User: What is the target, and where does the binder sit?

Expert: It is a bacterial 3-dehydro-L-gulonate-6-phosphate decarboxylase. The site covers its first strand, the neighboring helix, and nearby strands and loops.

User: Here is the target sequence: MSRPLLQLALDHTSLQAAQRDVATLADHVDIVEAGTILCLTEGLNAVRALREQCPDKIIVADWKVADAGETLAEQAFGAGANWMTIICAAPLATVERGHEVALRRGGEIQMELFGHWTLDDARAWHHIGVKQAIYHRGRDAQASGQQWDEADLAKMKALSDIGLQLSITGGITPRRPAAV

And the starting 94-residue minibinder: MEEIYFDDLDEFLEKLKKLKITVIVGVTIEVDGEDYSGSVLPMSLKEENGKKYVEVYAEDKKYVLKVKSRKELEEFFKRLSEYLDEIEEEEKKR

A model of the two together, with the target as the first chain:
């Protein structure tokens, strides 16, 4: 397994506070995410300011887009994001339009698999040209305290077999803990 | 969800290292012509009432470091990044 990328998710409600922390941390992380809360509070300036502060980092606009894919992708990538999130509940047309903008602007769409989705959805996203998905462990599984179960691993394998590059949230540990 | 708080950087980092969640994921992320592979390890940083917290979700729990200073915050991320480098080196030796 290659080195995992370290992502700093900025869940601040103040851009100034977020930027102070980025100034301290940027040299130690690979990805800087303008979190949903930060962007709702500070608008597009969250993305623009972080891009300006971190010209060489991967910038994520964690907007969880559900609609208006073209308009929102134009705004996110135009402000300097490398990646923008679209939630899996979004209509396929929203994904398609957002991806078209991503291609033109040199960015990427990440499908956020929070909620209901199917492998047919994933095949459609991949056919459009989307390369990335963010896999969430199911809410009930997280609430129950269960580890990744066989079904989660099968879904992650199926997504990978389709060709989607996965980012995983909720309980990631590097493979090969010494205790195995 | 159970929340487990830490005041000590060393204890927090050692706990994260001992968490035994294994996921086999073949992931390659291409950015600006370079390949990145492996999982993304998200660290949530938040500030409430003038205090800063680093949050990590693992298994059924939220592990929280109460950050005492900006120097400690930087040291944590630096040491975590170094730990990720060590994991990669160990994988190559196998």
């Amino acid at each position: 397994m290659s080195r995992p990328l370290l992502q700093l998710a900025l869940d601040h409600t103040s851009l100034q506070a977020a930027q102070r922390d980025v100034a301290t941390l940027a040299d130690h992380v690979d990805i800087v995410e303008a979190g949903t809360i930060l962007c709702l509070t500070e608008g597009l300036n969250a993305v623009r300011a972080l891009r300006e502060q971190c010209p060489d980092k991967i910038i994520v606009a964690d907007w969880k887009v559900a609609d208006a894919g073209e308009t929102l992708a134009e705004q996110a990538f135009g402000a300097g994001a490398n990646w923008m999130t679209i939630i899996c509940a979004a209509p396929l047309a929203t994904v398609e339009r957002g991806h078209e903008v991503a291609l033109r602007r040199g960015g990427e769409i990440q499908m956020e698999l929070f909620g209901h989705w199917t492998l047919d959805d994933a095949r459609a996203w991949h056919h459009i040209g989307v390369k990335q998905a963010i896999y969430h462990r199911g809410r009930d599984a997280q609430a129950s305290g269960q580890q990744w179960d066989e079904a989660d691993l099968a879904k992650m394998k199926a997504l990978s077999d389709i060709g989607l590059q996965l980012s995983i949230t909720g309980g990631i540990t590097p493979r090969r803990p010494a205790a195995v | 969800m159970e929340e487990i708080y830490f005041d000590d950087l060393d204890e927090f980092l050692e706990k994260l290292k001992k968490l035994k969640i294994t996921v086999i994921v073949g992931v390659t992320i291409e950015v600006d012509g370079e390949d990145y592979s492996g999982s993304v390890l998200p660290m949530s940083l938040k500030e409430e009432n003038g205090k800063k917290y680093v949050e990590v979700y693992a298994e059924d729990k939220k592990y929280v470091l109460k950050v005492k200073s900006r120097k400690e915050l930087e040291e944590f991320f630096k040491r975590l990044s170094e730990y990720l480098d060590e994991i990669e080196e160990e994988e190559k030796k196998r």

Expert: Every structure and binding effect here is computed, not measured in a laboratory. Substitutions are in the binder, and the residues they contact are the target's. Each mutant is compared with the template, the best design so far.

User: What happens with L45F and E74D?

Expert: L45, on the binder's second strand, packs against L8, H12 and D21 and forms backbone hydrogen bonds with A9 and D11. E74, on its third helix, contacts T24 and hydrogen-bonds to H28. The mutant ranks far worse, with no reliable pose. The ring may be too bulky, or aspartate too short.

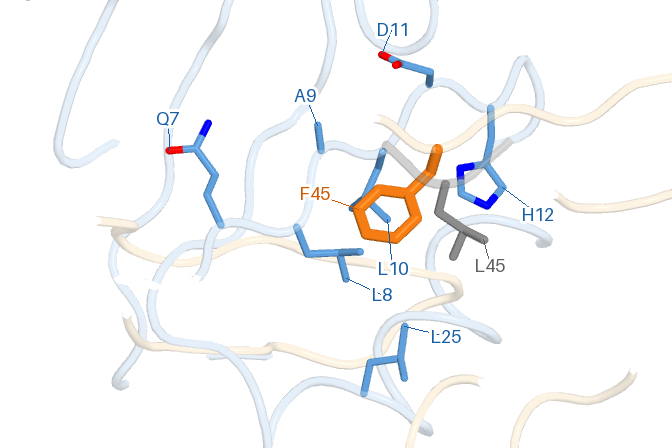
L45F, overlaid on the earlier pose near target L8, H12 and L25, with the old side chain gray, the new orange and target residues blue. Only one of the repeated predictions is pictured each time, with dashes for its possible hydrogen bonds; some don't hold up in repeat predictions, and the text doesn't count them.

User: And M43F with E88T?

Expert: M43 pairs its backbone with Q7 and A9, while E88, on the third helix, contacts S2 and hydrogen-bonds to the R3 backbone. The calculation disfavors this mutant. In a shifted pose, F43 only grazes its partners and T88 just packs on R3. Lost hydrogen bonds are a likely cost.

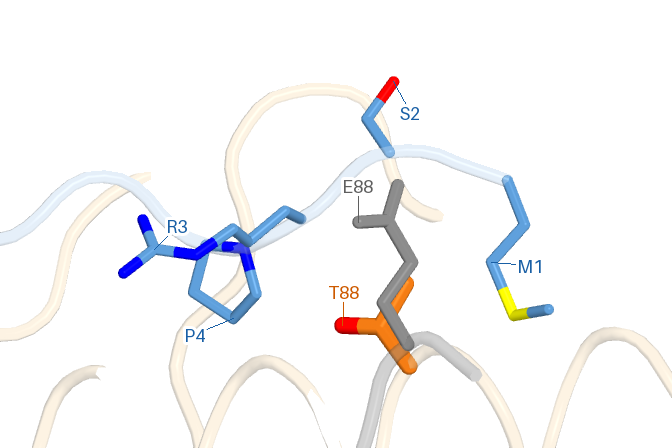
E88T beside target M1, S2, R3 and P4.

User: What about V40I, E59L and R70Q?

Expert: Strand residue V40 packs on Q7, I31 and S167, and loop residue E59 brushes R137 and G171. Helix residue R70 bonds with D21, T24 and the R20 backbone, but lies near R20's positive charge. This mutant ranks better and becomes the template. The pose moves, I40 reaches W83, L59 packs on G171, and Q70 hydrogen-bonds to D21 and T24. Fuller hydrophobic packing and relief of repulsion could both contribute.

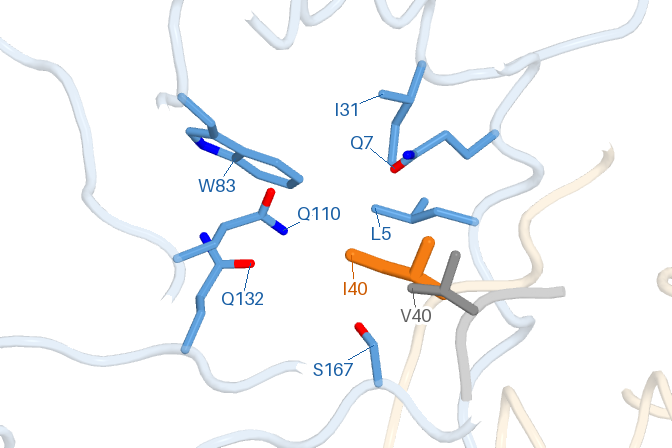
V40I among target Q7, I31, W83 and S167.

User: How do G26V and K52W fare?

Expert: Loop residue G26 has no steady contact, and K52, on the third strand, forms a salt bridge with D21. The pair is strongly disfavored. The pose shifts, V26 still lacks a partner, and W52 packs on H12 and D21. Losing the salt bridge or glycine's flexibility may be responsible.

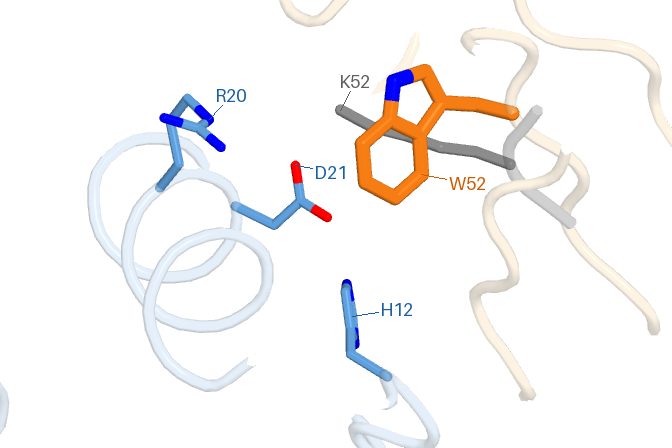
K52W near target H12, R20 and D21.

User: I21M and E91A?

Expert: The binder's I21, on its second helix, has no stable contact, and E91, on the third, skims M1. The calculation favors the mutant, making it the template. A91 has no steady partner, while the binder's M21 packs on I168 in an altered pose. Methionine's reach may help, though contacts also change elsewhere.

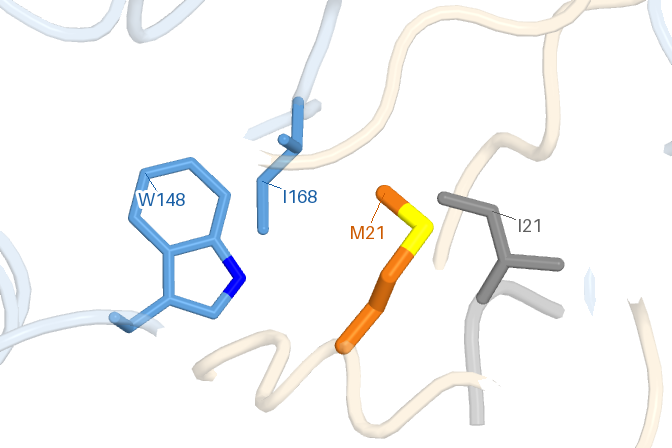
I21M near target W148 and I168, with the old binder overlaid on the new pose.

User: What do S39K and K46V do?

Expert: Loop residue S39 pairs its backbone with L5, and strand residue K46 rests against D11. The mutant ranks better, so both substitutions join the template. K39 keeps the pairing and V46 hardly meets D11, which explains little. The pose shifts, however, and the binder's E48 gains a possibly helpful salt bridge with R175.

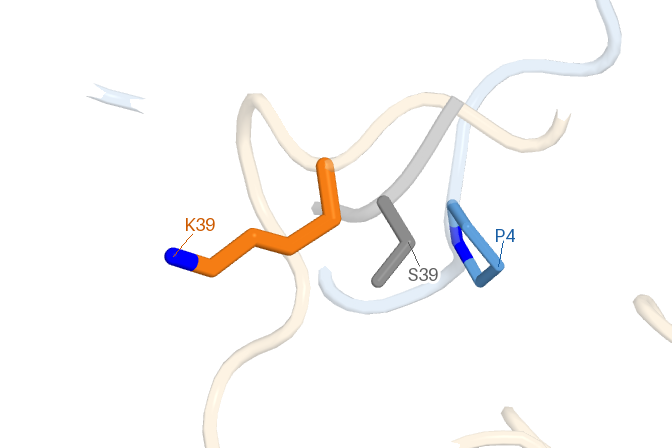
S39K beside target P4.

User: Take L45I, E55I and E88Y.

Expert: L45 lies against L8, H12 and D21, strand residue E55 forms a salt bridge with R175, and E88 packs on R3. Together the substitutions rank far worse. I45 keeps leucine's contacts, I55 meets P174, and Y88 covers M1 through R3. R175 loses its salt bridges to both E55 and E48, a plausible cause.

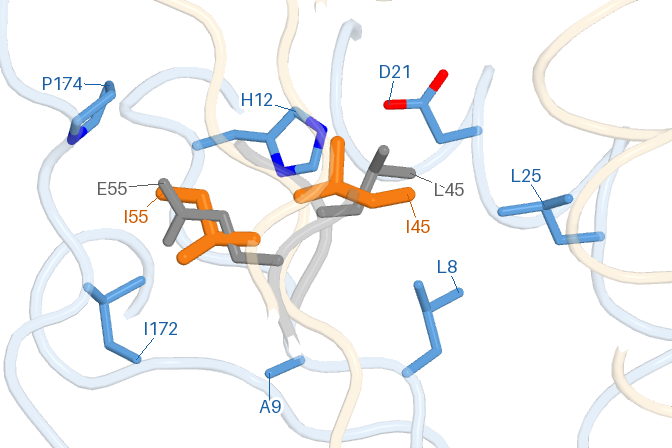
L45I and E55I with target L8, H12, D21 and P174.

User: What of S37E with P42I?

Expert: Loop residue S37 grazes M1 and S2, as strand residue P42 does Q7 and I168. This mutant is disfavored. E37 makes only glancing contacts and I42 packs on Q7. The pose moves, pulling the binder's Y57 off T169 and loosening Q70 against T24, which may outweigh that gain.

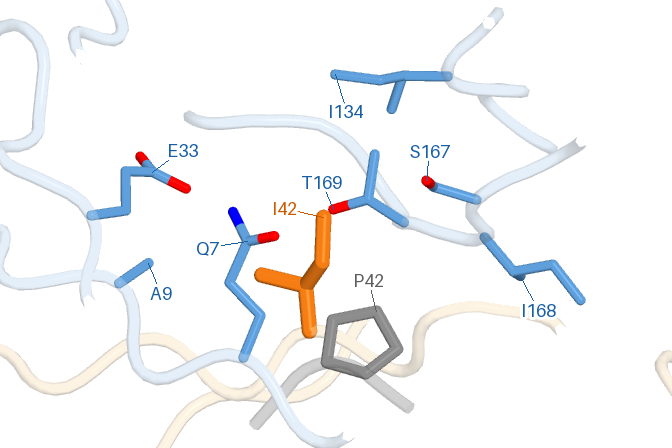
P42I near target Q7, I168 and T169.

User: And P42I with E88Y?

Expert: P42 lightly contacts Q7 and I168, and E88 leans on R3. The ranking is far worse. In a shifted pose, I42 packs on Q7 and T169 and pairs with the I168 backbone, while Y88 spans M1 through P4. The binder's Y57 leaves T169 and L84 leaves R3, so new contacts may displace more useful ones.

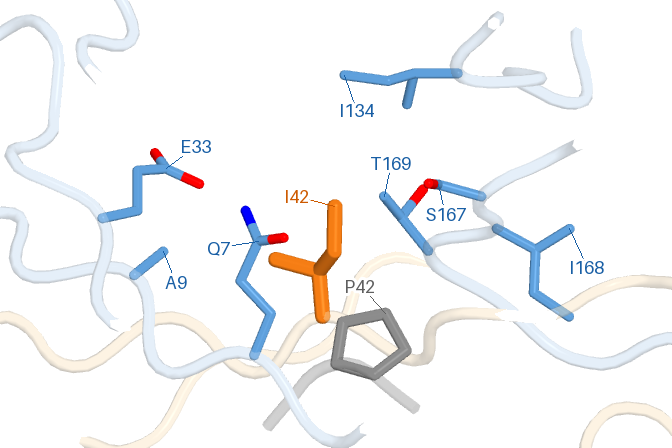
P42I among target Q7, S167, I168 and T169.

User: How about G38S, L45I and E88Y?

Expert: Loop residue G38 brushes Q165, L45 contributes packing and backbone pairing, and E88 contacts R3. The calculation strongly disfavors the combination. S38 meets S167 and Y88 meets S2 and R3, but I45 loses H12 and the backbone bonds to A9 and D11. That frayed pairing is a possible reason.

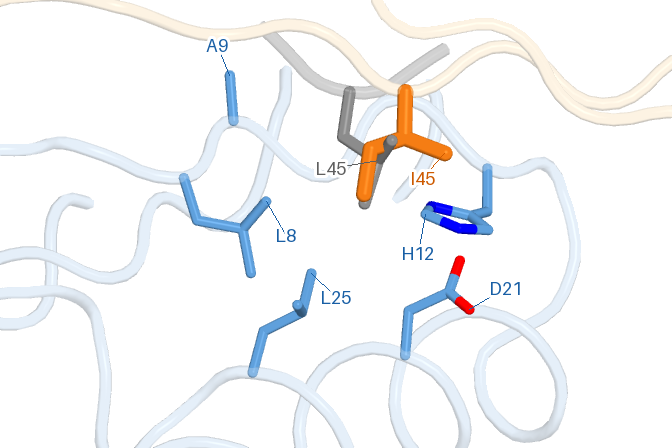
L45I beside target L8, A9, H12 and D21.

User: S37E and K52R?

Expert: S37 skims M1 and S2, and K52 both packs against D21 and pairs with its charge. The mutant ranks worse. E37 packs on M1 and hydrogen-bonds to the S2 backbone. R52 keeps the salt bridge without the packing, and the binder's E48 loses its bridge to R175. Either loss might matter.

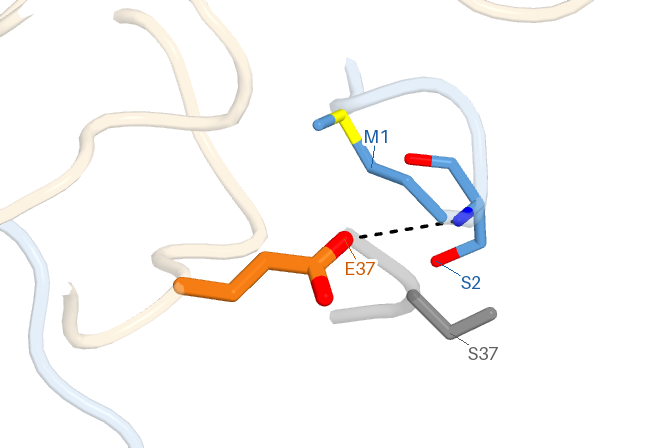
S37E near target M1 and S2, with the old binder overlaid on the new pose.

User: What comes of M43L and E88Y?

Expert: M43 pairs with Q7 and A9, and E88 sits against R3. These substitutions are disfavored. L43 preserves the pairing and adds packing on L6, while Y88 covers M1 through R3. The contacts offer no clear explanation, though every mutant carrying Y88 has ranked below its template.

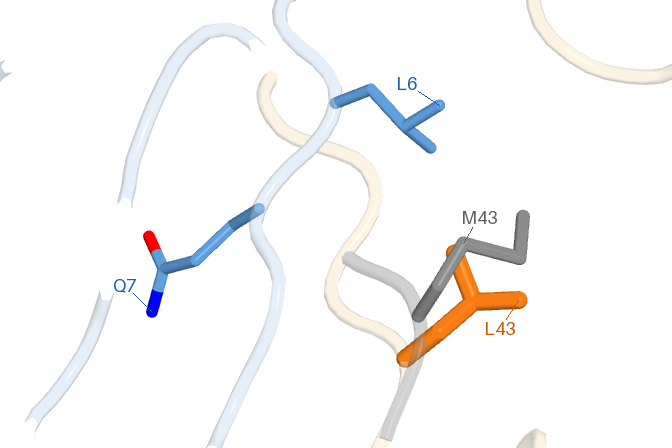
M43L beside target L6 and Q7.

User: Consider D60Y and S81D.

Expert: Loop residue D60 only just reaches R137, and helix residue S81 hydrogen-bonds to R3. This mutant ranks far worse. Y60 packs on W148 and D149, and D81 forms a salt bridge with R3 and contacts H28. The binder's E74 loses its hydrogen bond to H28, so aspartate may unsettle the helix contacts.

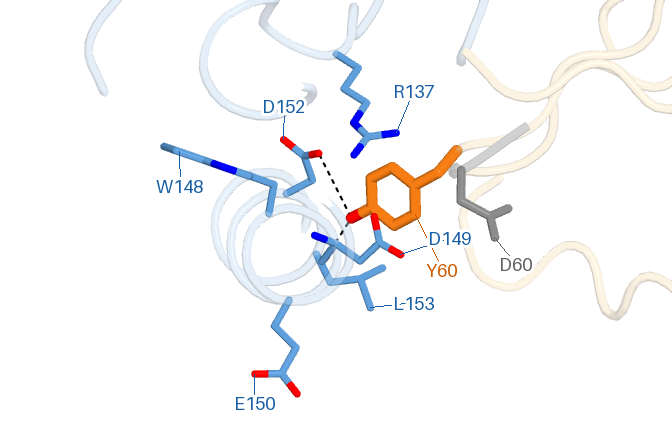
D60Y near target R137, W148 and D149.

User: What about P42L and L45R?

Expert: P42 grazes Q7 and I168, and L45 nestles against L8, H12 and D21. The pair is heavily disfavored, and no dependable pose emerges. Arginine may fit poorly against hydrophobic L8 despite the nearby acid, although P42L could share the blame.

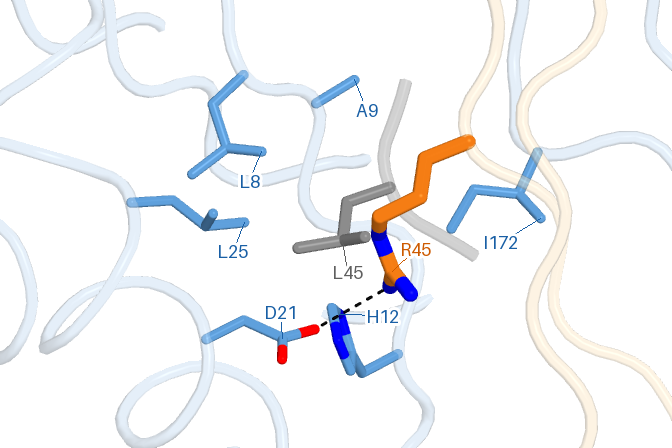
L45R with target L8, H12, D21 and L25.

User: And L45I, E48I and Y57E?

Expert: L45 contacts L8, H12 and D21, E48 forms a salt bridge with R175, and Y57, on the third strand, packs on T169 and G170. The mutant ranks worse. The pose shifts and I45 retains leucine's contacts, but I48 has no steady partner and E57 scarcely reaches the target. The lost charge pair and ring packing are likely costs.

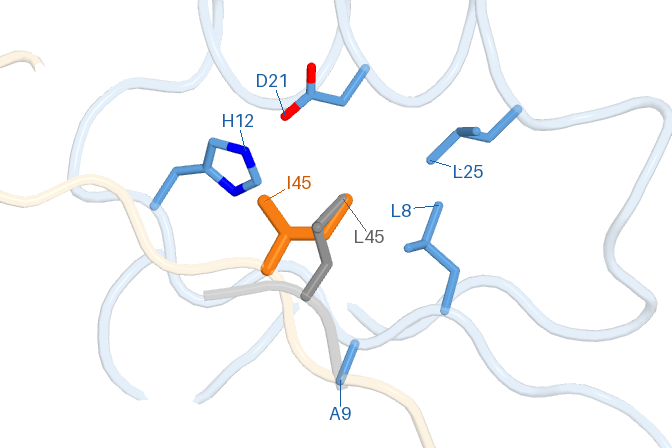
L45I near target L8, H12, D21 and L25.

User: Which design is best overall?

Expert: The template carrying I21M, S39K, V40I, K46V, E59L, R70Q and E91A. It ranks far better than the start, with a confidently predicted interface.

Its sequence is: MEEIYFDDLDEFLEKLKKLKMTVIVGVTIEVDGEDYSGKILPMSLVEENGKKYVEVYALDKKYVLKVKSQKELEEFFKRLSEYLDEIEEEAKKR

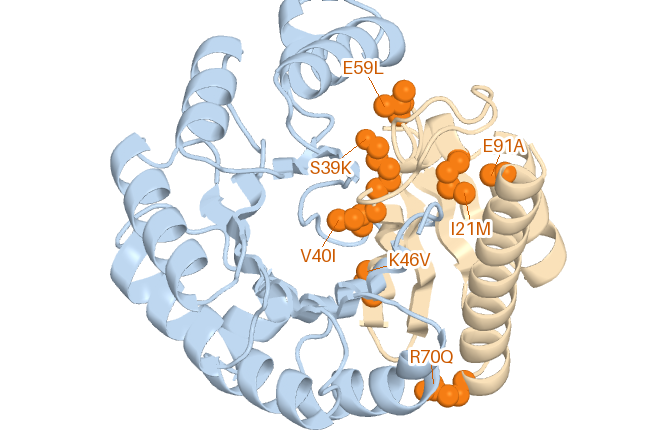
The final complex, with the target pale blue, the binder pale orange and side chains that differ from the start as orange spheres.

User: So what does this target want from a binder?

Expert: The predictions favor a strand whose backbone at binder positions 39, 41, 43 and 45 pairs with target L5 through D11. Along it, the best design places isoleucine at 40 against I31 and W83, and leucine at 45 against L8. Its helix lays hydrophobic L73, F77 and L80 over target L6, L8, L25 and V29.

Around that core, the predictions favor lysine at 52 and neutral glutamine at 70 facing D21, glutamates at 48 and 55 for R175, and tyrosine at 57 against T169 and G170. The binder's E74 hydrogen-bonds to H28, while S81 and D85 engage R3.

The calculation disfavors mutants that replace L45, P42 or M43, put tyrosine at 88, or trade salt bridges for hydrophobic side chains. No substitution appears alone, so each individual preference is an inference. Extra contacts at the edge often accompany a worse ranking, especially when established ones are lost.